# Editing an antibody Fv against a helix-turn-helix domain protein

The antibody covers a surface of this helix-turn-helix domain protein where short helices and their connecting loops present hydrophobic side chains, polar groups and exposed backbone. All structures and binding outcomes here are computational predictions, and none has been measured.

Target sequence: MKLTYTVEEVAEVLGISKSSVYNLRNAGTIHQLTKLPGCLFSAKEIQSIAGLETEVNAVNYRALKAENEELAKENAKLKNSIKKITSNVLEITGEFVND

Starting Fv: VH: QVQLQQSGPGLVKPSQTLSLTCGISGDSISNILGRWNWLRQSPSRGLEWLGRTFYFGSWYNDYAVSMKSRITINPDTSRNQFSLQLNSVTPEDTAVYYCARQLPQFPGGFFIPPKVWGRGTLVTVSS VL: QSVLTQPPSASGTPGQRVTISCSGSSSNIGRSSVNWYQQVPGKPPKLLIYYNSNRPSGVSDRFSGSKSGTSASLAISGLQSEDEADYYCEAYDSSSGDPVFGGGTKLTVL

In silico complex, binder last:
């Protein structure tokens, strides 16, 4: 697995010019690995910033939140149904002695 | 599904500014994965990439080195569109102009050439 | 004059294999990936091949790409009448600083 990217590789991965790679670096959006010779970038950071991991995480979060909300609604409906059934059973049982 | 709708005048006089607009439906121009490109095609020069705009925390532009002195590409987030302005046109700028959206390939995450294109706008530069 | 050189035309009969060449230099094909586009008259270009040999979804496996040295090749197997179109190669050119396109090849299916 590749650990670092050159400026040209960052440009290709992010679909931008080399000039824009430098602009992103200067803005602090991506970070040059200052302890290595040359102008190199963390492959992990660049792939994360490309939005692949972020888009997948956001889609997954929205899906899970929607599912959680649906389950919460269903739980509320089931709890209300149980309350109704319990109340009806108590009423009917009170009318029929020993069954 | 994403669609690109181009608009703008088809006739421009020499020395004036060519101005085109590309509307986006089915996606946001502020999508951090999106790269919003302009290209053109003429019989004499073939296909040429002109530039792009994209949002990545801020708005950025990449312009073809050959066009850099004359070109401006601007996003319009309120209308979900992006424009092309080409200054000081000559008859050599007569071409069909295209807008195109470029995204990363999934799975894998590397950007590939644009797959979604506008229909094209013929712009003639003539007196 | 295109930086990338393609033959202006090519032809084949249905069922045959046709190869379209794209010749460049060390500043483009020699160090950068090659992409290929199909264009039917009146329509925008359609991406056929990216990164030398990859097909996007929806592109038939009859289309294949390869690259060797400073040259690239698009092959179309099992030629069909709907393959009649213009074909363009493209690569980043470090000399000019821009992507460059071939002049195109008009494919005729006989």
């Amino acid at each position: 697995m590749k650990l670092t990217y050159t400026v040209e590789e960052v440009a290709e991965v992010l679909g931008i010019s080399k000039s824009s790679v430098y602009n992103l670096r200067n803005a602090g959006t991506i970070h040059q690995l200052t302890k290595l010779p040359g102008c190199l970038f963390s492959a992990k950071e660049i792939q994360s910033i490309a939005g692949l991991e972020t888009e997948v995480n956001a889609v997954n979060y929205r899906a899970l939140k929607a599912e959680n909300e649906e389950l919460a609604k269903e739980n509320a409906k089931l709890k209300n149904s149980i309350k109704k059934i319990t109340s009806n059973v108590l009423e009917i049982t009170g009318e029929f002695v020993n069954d | 599904q994403v669609q690109l709708q181009q608009s703008g005048p088809g006739l421009v006089k020499p020395s004036q500014t060519l101005s085109l607009t590309c509307g986006i439906s089915g996606d946001s121009i502020s999508n951090i994965l999106g790269r919003w490109n302009w290209l053109r095609q003429s019989p004499s020069r073939g296909l040429e990439w002109l530039g792009r705009t994209f949002y990545f925390g801020s708005w950025y532009n990449d312009y073809a080195v050959s066009m850099k002195s004359r070109i401006t590409i601007n996003p319009d987030t309120s209308r979900n569109q992006f424009s092309l302005q080409l200054n000081s046109v000559t008859p050599e700028d007569t071409a069909v102009y295209y807008c195109a959206r470029q995204l990363p390939q999934f799975p894998g995450g590397f950007f590939i050439p644009p797959k979604v294109w506008g229909r094209g706008t013929l712009v003639t530069v003539s007196s | 004059q295109s930086v990338l050189t393609q033959p202006p035309s090519a032809s084949g009969t249905p069922g045959q294999r046709v190869t379209i060449s794209c010749s460049g230099s060390s500043s483009n094909i020699g160090r950068s990936s090659v992409n290929w586009y199909q264009q039917v008259p009146g329509k925008p270009p359609k991406l056929l091949i990216y990164y030398n040999s990859n097909r996007p979804s929806g592109v038939s496996d009859r289309f294949s790409g390869s690259k060797s040295g400073t040259s690239a090749s698009l092959a179309i197997s099992g030629l069909q009448s709907e393959d009649e179109a213009d074909y363009y190669c493209e690569a980043y050119d470090s000399s000019s600083g821009d992507p460059v396109f071939g002049g195109g090849t008009k494919l005729t299916v006989l």

Numbering is sequential along each chain, rather than following an antibody scheme. Binder residues are labelled heavy or light. Each round edits the current lead, the best design so far, and is compared with it.

## Round 1. Heavy Arg52Ser and Asn61Ser

In CDR-H2, heavy Arg52 hydrogen-bonds to the backbone of target Gly15, while heavy Asn61 grazes target Ser20. With serine at both positions, the variant is expected to be a weaker binder. It cannot be placed reliably on the target. Serine is probably too short to replace arginine's bond, though the edits are not separated.

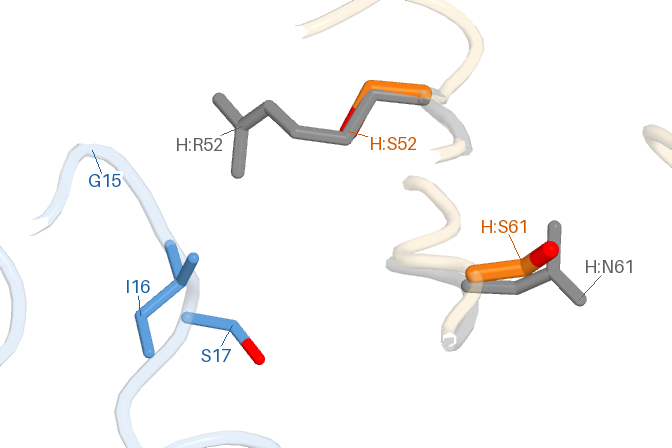
Heavy Arg52Ser and Asn61Ser near target Gly15, Ile16 and Ser17, with old side chains gray, new ones orange and target residues blue. These views use one predicted model apiece and draw its polar contacts as dashes; the description keeps to bonds found in a majority of the models.

## Round 2. Heavy Leu33Tyr, Phe54Asn and Phe106Arg

Heavy Phe54 rests against target Ile16 and Ser20. Heavy Leu33 brushes target Ala50 and Leu52, and heavy Phe106 brushes target Leu52 and Glu55. The variant is far less likely to bind, by the model. No dependable pose emerges, perhaps because polar groups replace hydrophobic rings.

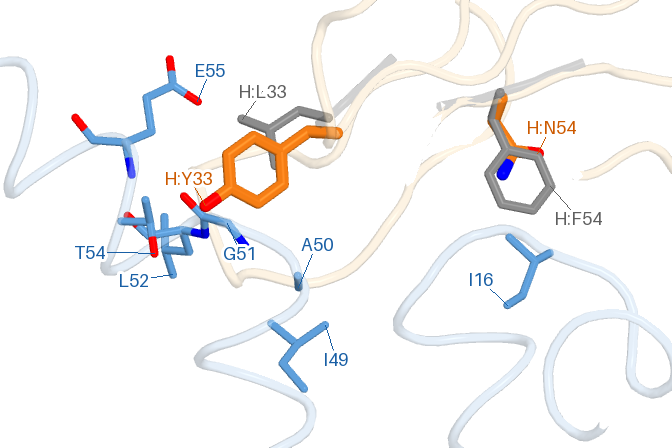
Heavy Leu33Tyr and Phe54Asn near target Ile16, Ala50 and Leu52.

## Round 3. Heavy Pro104Ile

Heavy Pro104, in CDR-H3, makes no lasting contact. The isoleucine variant is expected to be a stronger binder and becomes the current lead.

Heavy Ile104 nestles against target Leu14 and Ala50, suggesting that it fills an unused hydrophobic site. As the pose shifts, heavy Phe111 leaves target Leu14 and gains Glu12, and the light Ser94 backbone bonds to target Lys18. Heavy Asp62 loses target Ile16, and heavy Phe110 loses target Val13.

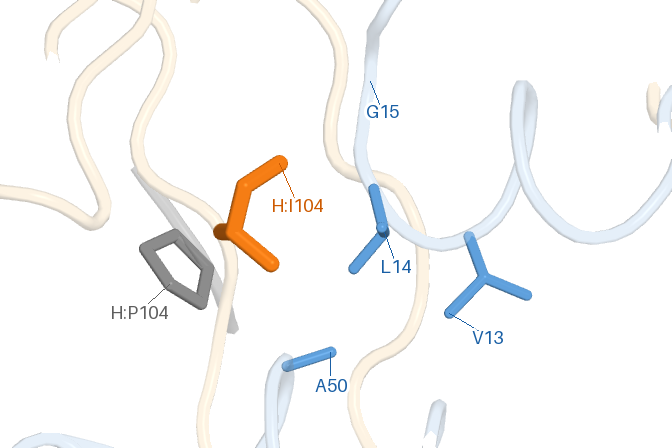
Heavy Pro104Ile beside target Leu14 and Ala50.

## Round 4. Heavy Tyr60Glu

Heavy Tyr60 lies against target Asn23 and Leu24. Glutamate here gives a design less likely to bind, by the model. It keeps both neighbors and adds a hydrogen bond to target Asn23, but the pose moves and light Ser94 loses its bond. A carboxylate may suit the leucine surface less well than a ring does.

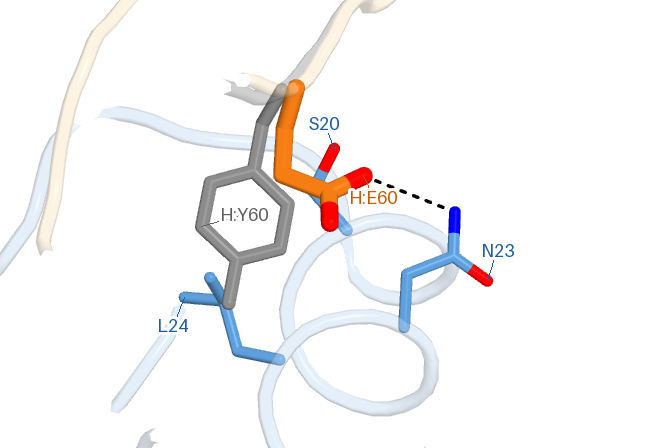
Heavy Tyr60Glu beside target Ser20, Asn23 and Leu24.

## Round 5. Heavy Gln105Tyr and light Tyr92Val

Heavy Gln105 skims target Ala50, and light Tyr92, in CDR-L3, skims target Ala11 and Lys18. The edited design is expected to be a weaker binder. Heavy Tyr105 only just reaches target Asn57, light Val92 holds no contact, and heavy Phe111 slips off target Glu12. Either edit could be responsible.

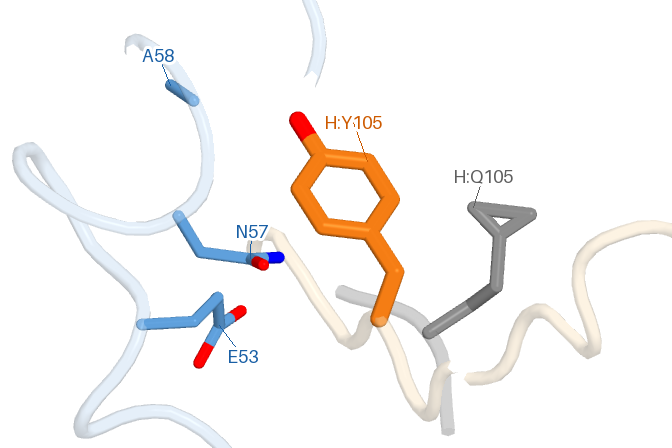
Heavy Gln105Tyr near target Glu53, Asn57 and Ala58.

## Round 6. Heavy Arg52Leu

Leucine replaces the heavy arginine that bonds to the backbone of target Gly15. A much weaker binder is expected. Heavy Leu52 merely grazes that glycine, and the shifted pose loses the light Ser94 bond. As with serine earlier, the likely problem is the lack of a long hydrogen-bond donor.

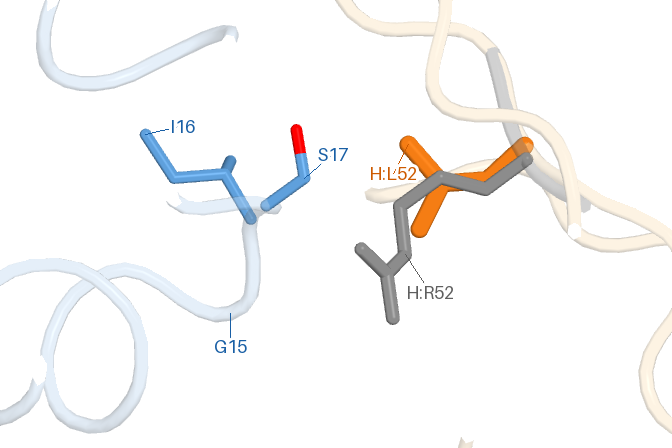
Heavy Arg52Leu beside target Gly15, Ile16 and Ser17.

## Round 7. Light Ser33Ala and Pro56Tyr

Light Ser33 bonds to target Glu12 through both backbone and side chain, whereas light Pro56 has no stable contact. By the model, this variant is less likely to bind. Light Ala33 keeps only the backbone bond, and light Tyr56 finds no partner. The missing hydroxyl is a plausible cause, though it is not tested alone.

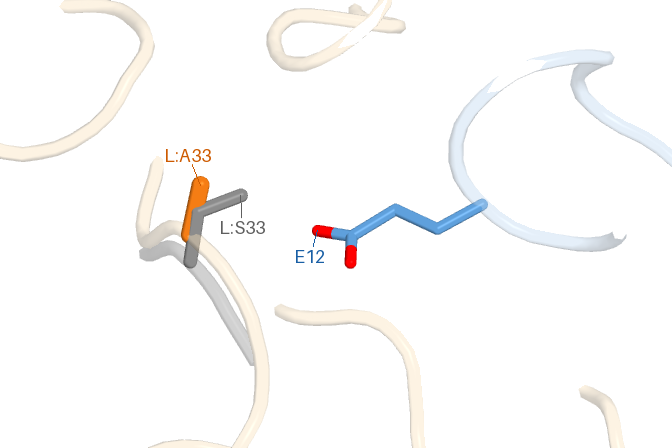
Light Ser33Ala beside target Glu12.

## Round 8. Heavy Phe56Arg and Phe106Gly

Heavy Phe56 covers target Leu24, Thr29 and Ile49, and heavy Phe106 now rests on target Leu52. The result is expected to be a far weaker binder, and its pose is uncertain. Putting charge against a nonpolar patch and removing a hydrophobic side chain may both contribute.

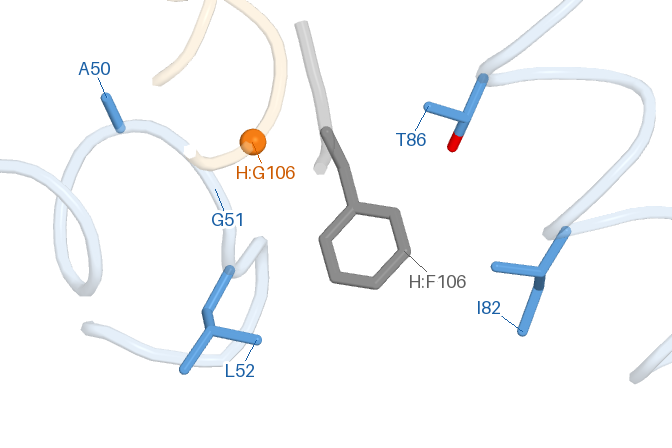
Heavy Phe106Gly near target Ala50, Gly51 and Leu52.

## Round 9. Light Ser94Ala

Light Ser94 bonds through its backbone to target Lys18. The alanine variant is about as likely to bind, by the model, and the current lead stays. The bond survives a shift in pose, as it needs no serine hydroxyl.

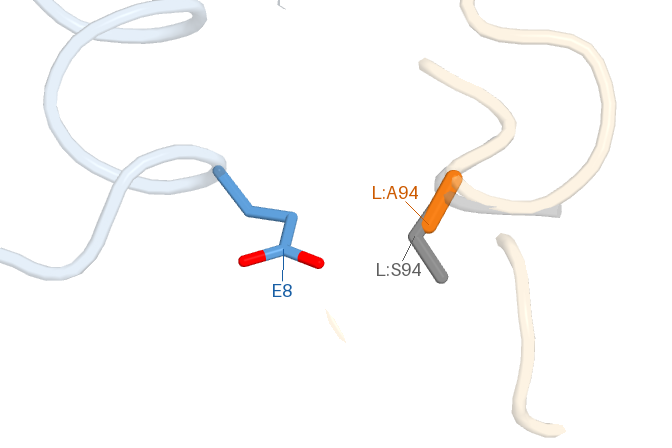
Light Ser94Ala near target Glu8.

## Round 10. Heavy Leu33Arg, Gln105Ile and Pro107Ser

Heavy Leu33 lightly touches target Ile49 and Ala50, heavy Gln105 grazes target Ala50, and heavy Pro107 has no steady partner. Together the edits are expected to make a stronger binder, which becomes the current lead.

Heavy Arg33 lies along target Ala50 and Gly51, while heavy Ile105 remains marginal and heavy Ser107 makes no lasting contact. Heavy Phe111 trades target Glu12 for Ala50, and heavy Phe106 leaves target Leu52. Closer coverage of target Ala50 may explain the gain, but no single edit can be credited.

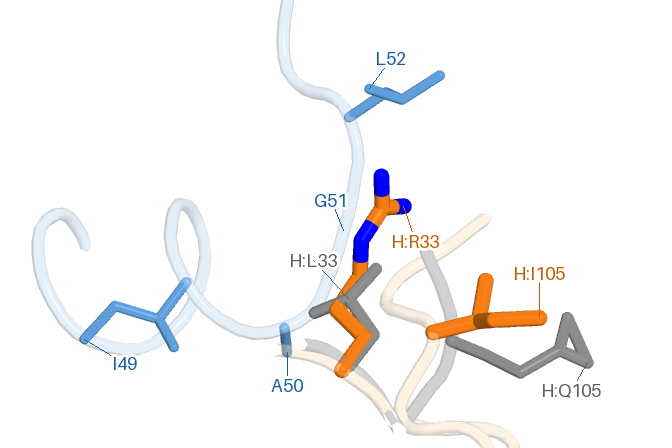
Heavy Leu33Arg and Gln105Ile near target Ile49, Ala50 and Gly51.

## Round 11. Heavy Arg35Leu, heavy Phe111Val and light Tyr92Gln

Heavy Arg35 bonds to the backbone of target Leu14 and leans on Ile16. Heavy Phe111 meets target Val13, Gln47 and Ala50, and light Tyr92 brushes target Ala11 and Lys18. This combination is much less likely to bind, by the model.

Heavy Leu35 contacts target Gly15 without a hydrogen bond, heavy Val111 sits by target Val13, Leu14 and Gly15, and light Gln92 loses touch. Light Ser33 also loses its backbone bond. The damage may be shared among these changes.

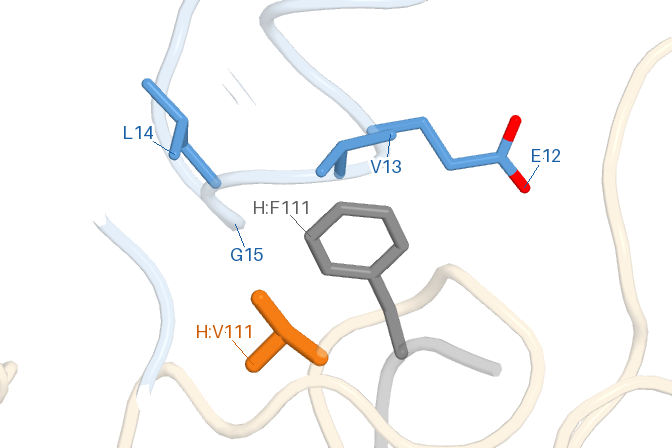
Heavy Phe111Val beside target Val13, Leu14 and Gly15.

## Round 12. Heavy Arg35Asp

Only heavy Arg35, the CDR-H1 partner of target Leu14 and Ile16, is edited. The variant is expected to be a far weaker binder, with no trustworthy pose. Aspartate is short and cannot donate a hydrogen bond to a backbone carbonyl, which probably costs an anchor.

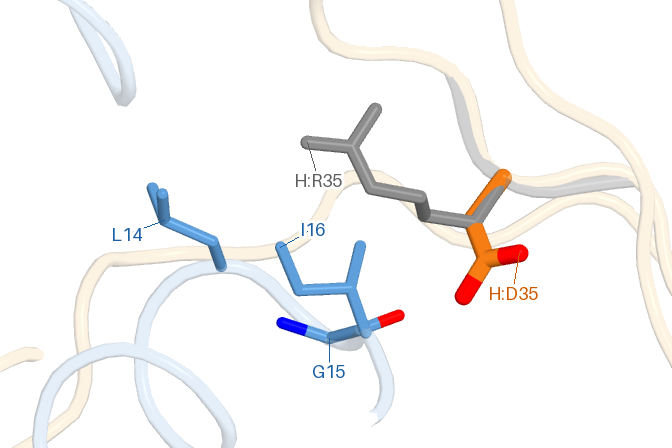
Heavy Arg35Asp near target Leu14, Gly15 and Ile16.

## Round 13. Heavy Arg33Asp, Ile104Tyr and Gly108Leu

Heavy Arg33 contacts target Ala50 and Gly51, heavy Ile104 contacts target Leu14 and Ala50, and heavy Gly108 has no regular partner. By the model, binding becomes far less likely. The complex is poorly defined, so charge reversal, crowding and altered loop shape all remain possible causes.

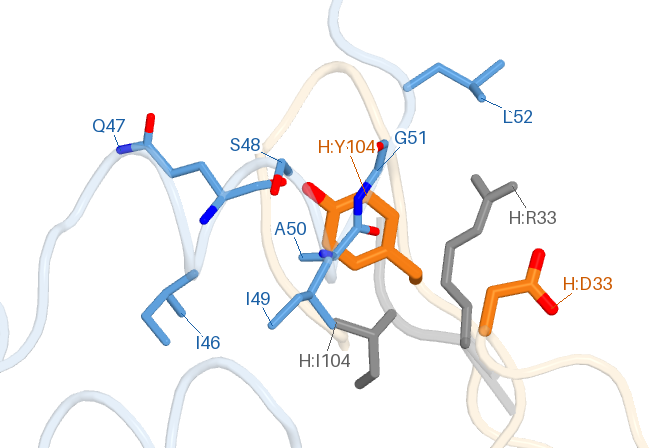
Heavy Ile104Tyr and Arg33Asp near target Ile49, Ala50 and Gly51.

## Round 14. Heavy Gly109Asn

Heavy Gly109 makes no consistent contact. The variant is expected to be a comparable binder, and the edit is not kept. Asparagine likewise finds no partner, which probably explains the tolerance.

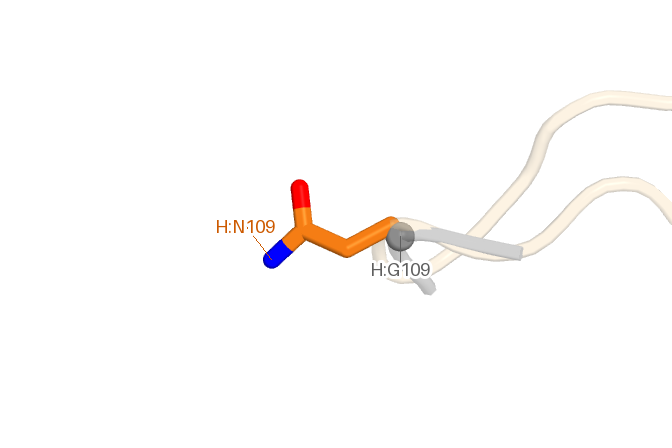
Heavy Gly109Asn, with no target residue close enough to draw.

## Round 15. Heavy Arg35Tyr, heavy Phe54His and light Ser33His

Heavy Arg35 engages target Leu14 and Ile16, heavy Phe54 meets target Ile16 and Ser20, and light Ser33 bonds to target Glu12. A much weaker binder is expected. The model finds no convincing placement, plausibly because several established contacts are disturbed at once.

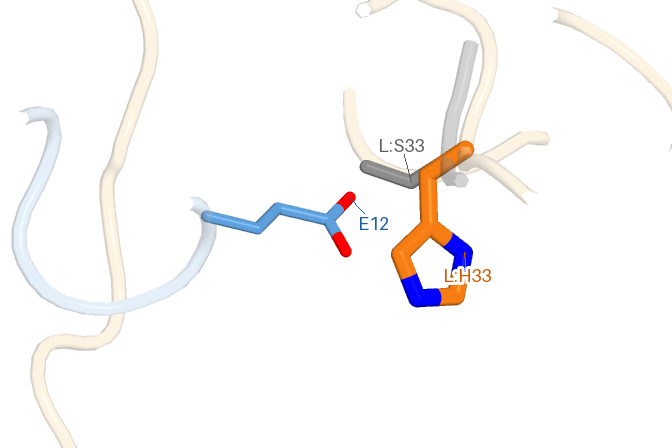
Light Ser33His beside target Glu12.

## Round 16. Light Tyr92Pro

Light Tyr92 still has only glancing contact with target Ala11 and Lys18. With proline, the design is less likely to bind, by the model. Like valine and glutamine before it, proline holds no contact, and it may also constrain CDR-L3.

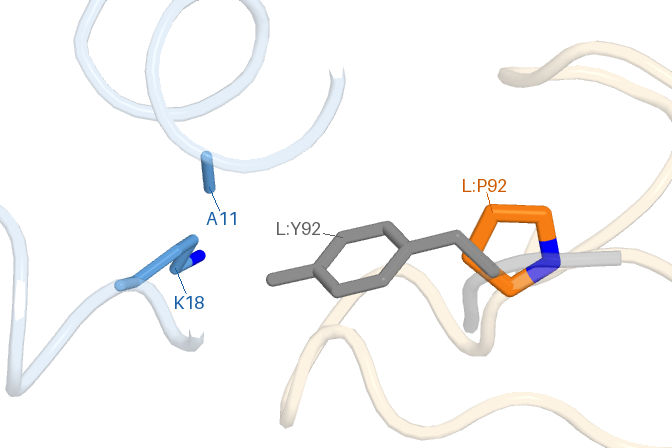
Light Tyr92Pro near target Ala11 and Lys18.

## Round 17. Heavy Phe56Leu and light Tyr92Met

Heavy Phe56 spans target Leu24, Thr29 and Ile49, while light Tyr92 skims target Ala11 and Lys18. The variant is expected to be a stronger binder and becomes the current lead.

Heavy Leu56 retains only target Leu24, but light Met92 settles against target Glu8, Ala11 and Glu12. In the shifted pose, light Ser96 gains a backbone-to-backbone bond with target Lys18. Flexible, nonpolar methionine may fit this helix better, although neither edit is tested alone.

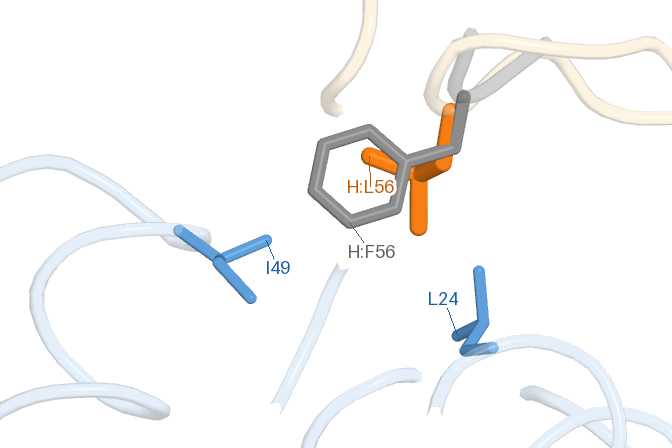
Heavy Phe56Leu near target Leu24 and Ile49.

## The final design

The best design overall carries heavy Leu33Arg, Phe56Leu, Pro104Ile, Gln105Ile and Pro107Ser, plus light Tyr92Met. It is expected to be a far stronger binder than the start, and its interface is predicted with confidence.

Final Fv: VH: QVQLQQSGPGLVKPSQTLSLTCGISGDSISNIRGRWNWLRQSPSRGLEWLGRTFYLGSWYNDYAVSMKSRITINPDTSRNQFSLQLNSVTPEDTAVYYCARQLIIFSGGFFIPPKVWGRGTLVTVSS VL: QSVLTQPPSASGTPGQRVTISCSGSSSNIGRSSVNWYQQVPGKPPKLLIYYNSNRPSGVSDRFSGSKSGTSASLAISGLQSEDEADYYCEAMDSSSGDPVFGGGTKLTVL

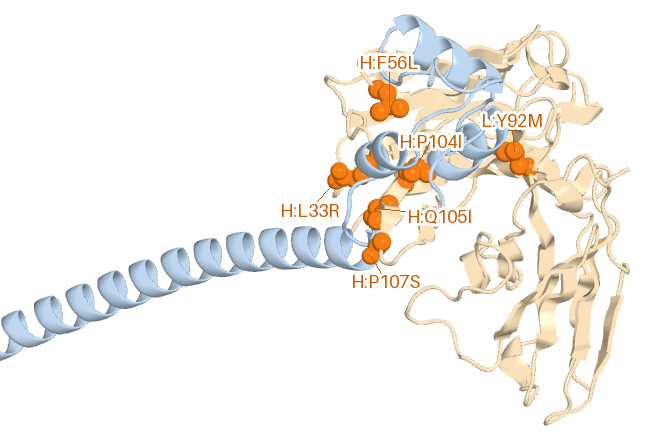
The final complex, with the target pale blue, the binder pale orange and side chains that differ from the start as orange spheres.

## What this target wants from a binder

The predictions favor long hydrogen-bond donors for the backbone of target Leu14 and Gly15, supplied by heavy Arg35 and Arg52. Next to them, heavy Asp62 bonds to target Ser17 and Ser20, though it is never varied.

They also favor hydrophobic cover around this polar center: heavy Ile104 on target Leu14 and Ala50, heavy Phe111 on target Tyr5, Val13, Gln47 and Ala50, heavy Phe54 on target Ile16, and heavy Leu56 and Tyr60 on target Leu24. Heavy Arg33 adds contact with target Ala50.

Along the helix bearing target Glu8 and Glu12, the favored design offers a salt bridge from light Arg31, a hydroxyl from light Ser33 and nonpolar contact from light Met92. The CDR-L3 backbone engages target Lys18.

The predictions argue against replacing heavy Arg35 or Arg52, putting charge against target Leu24, or placing proline at light position 92. A new hydrogen bond does not by itself ensure a better design.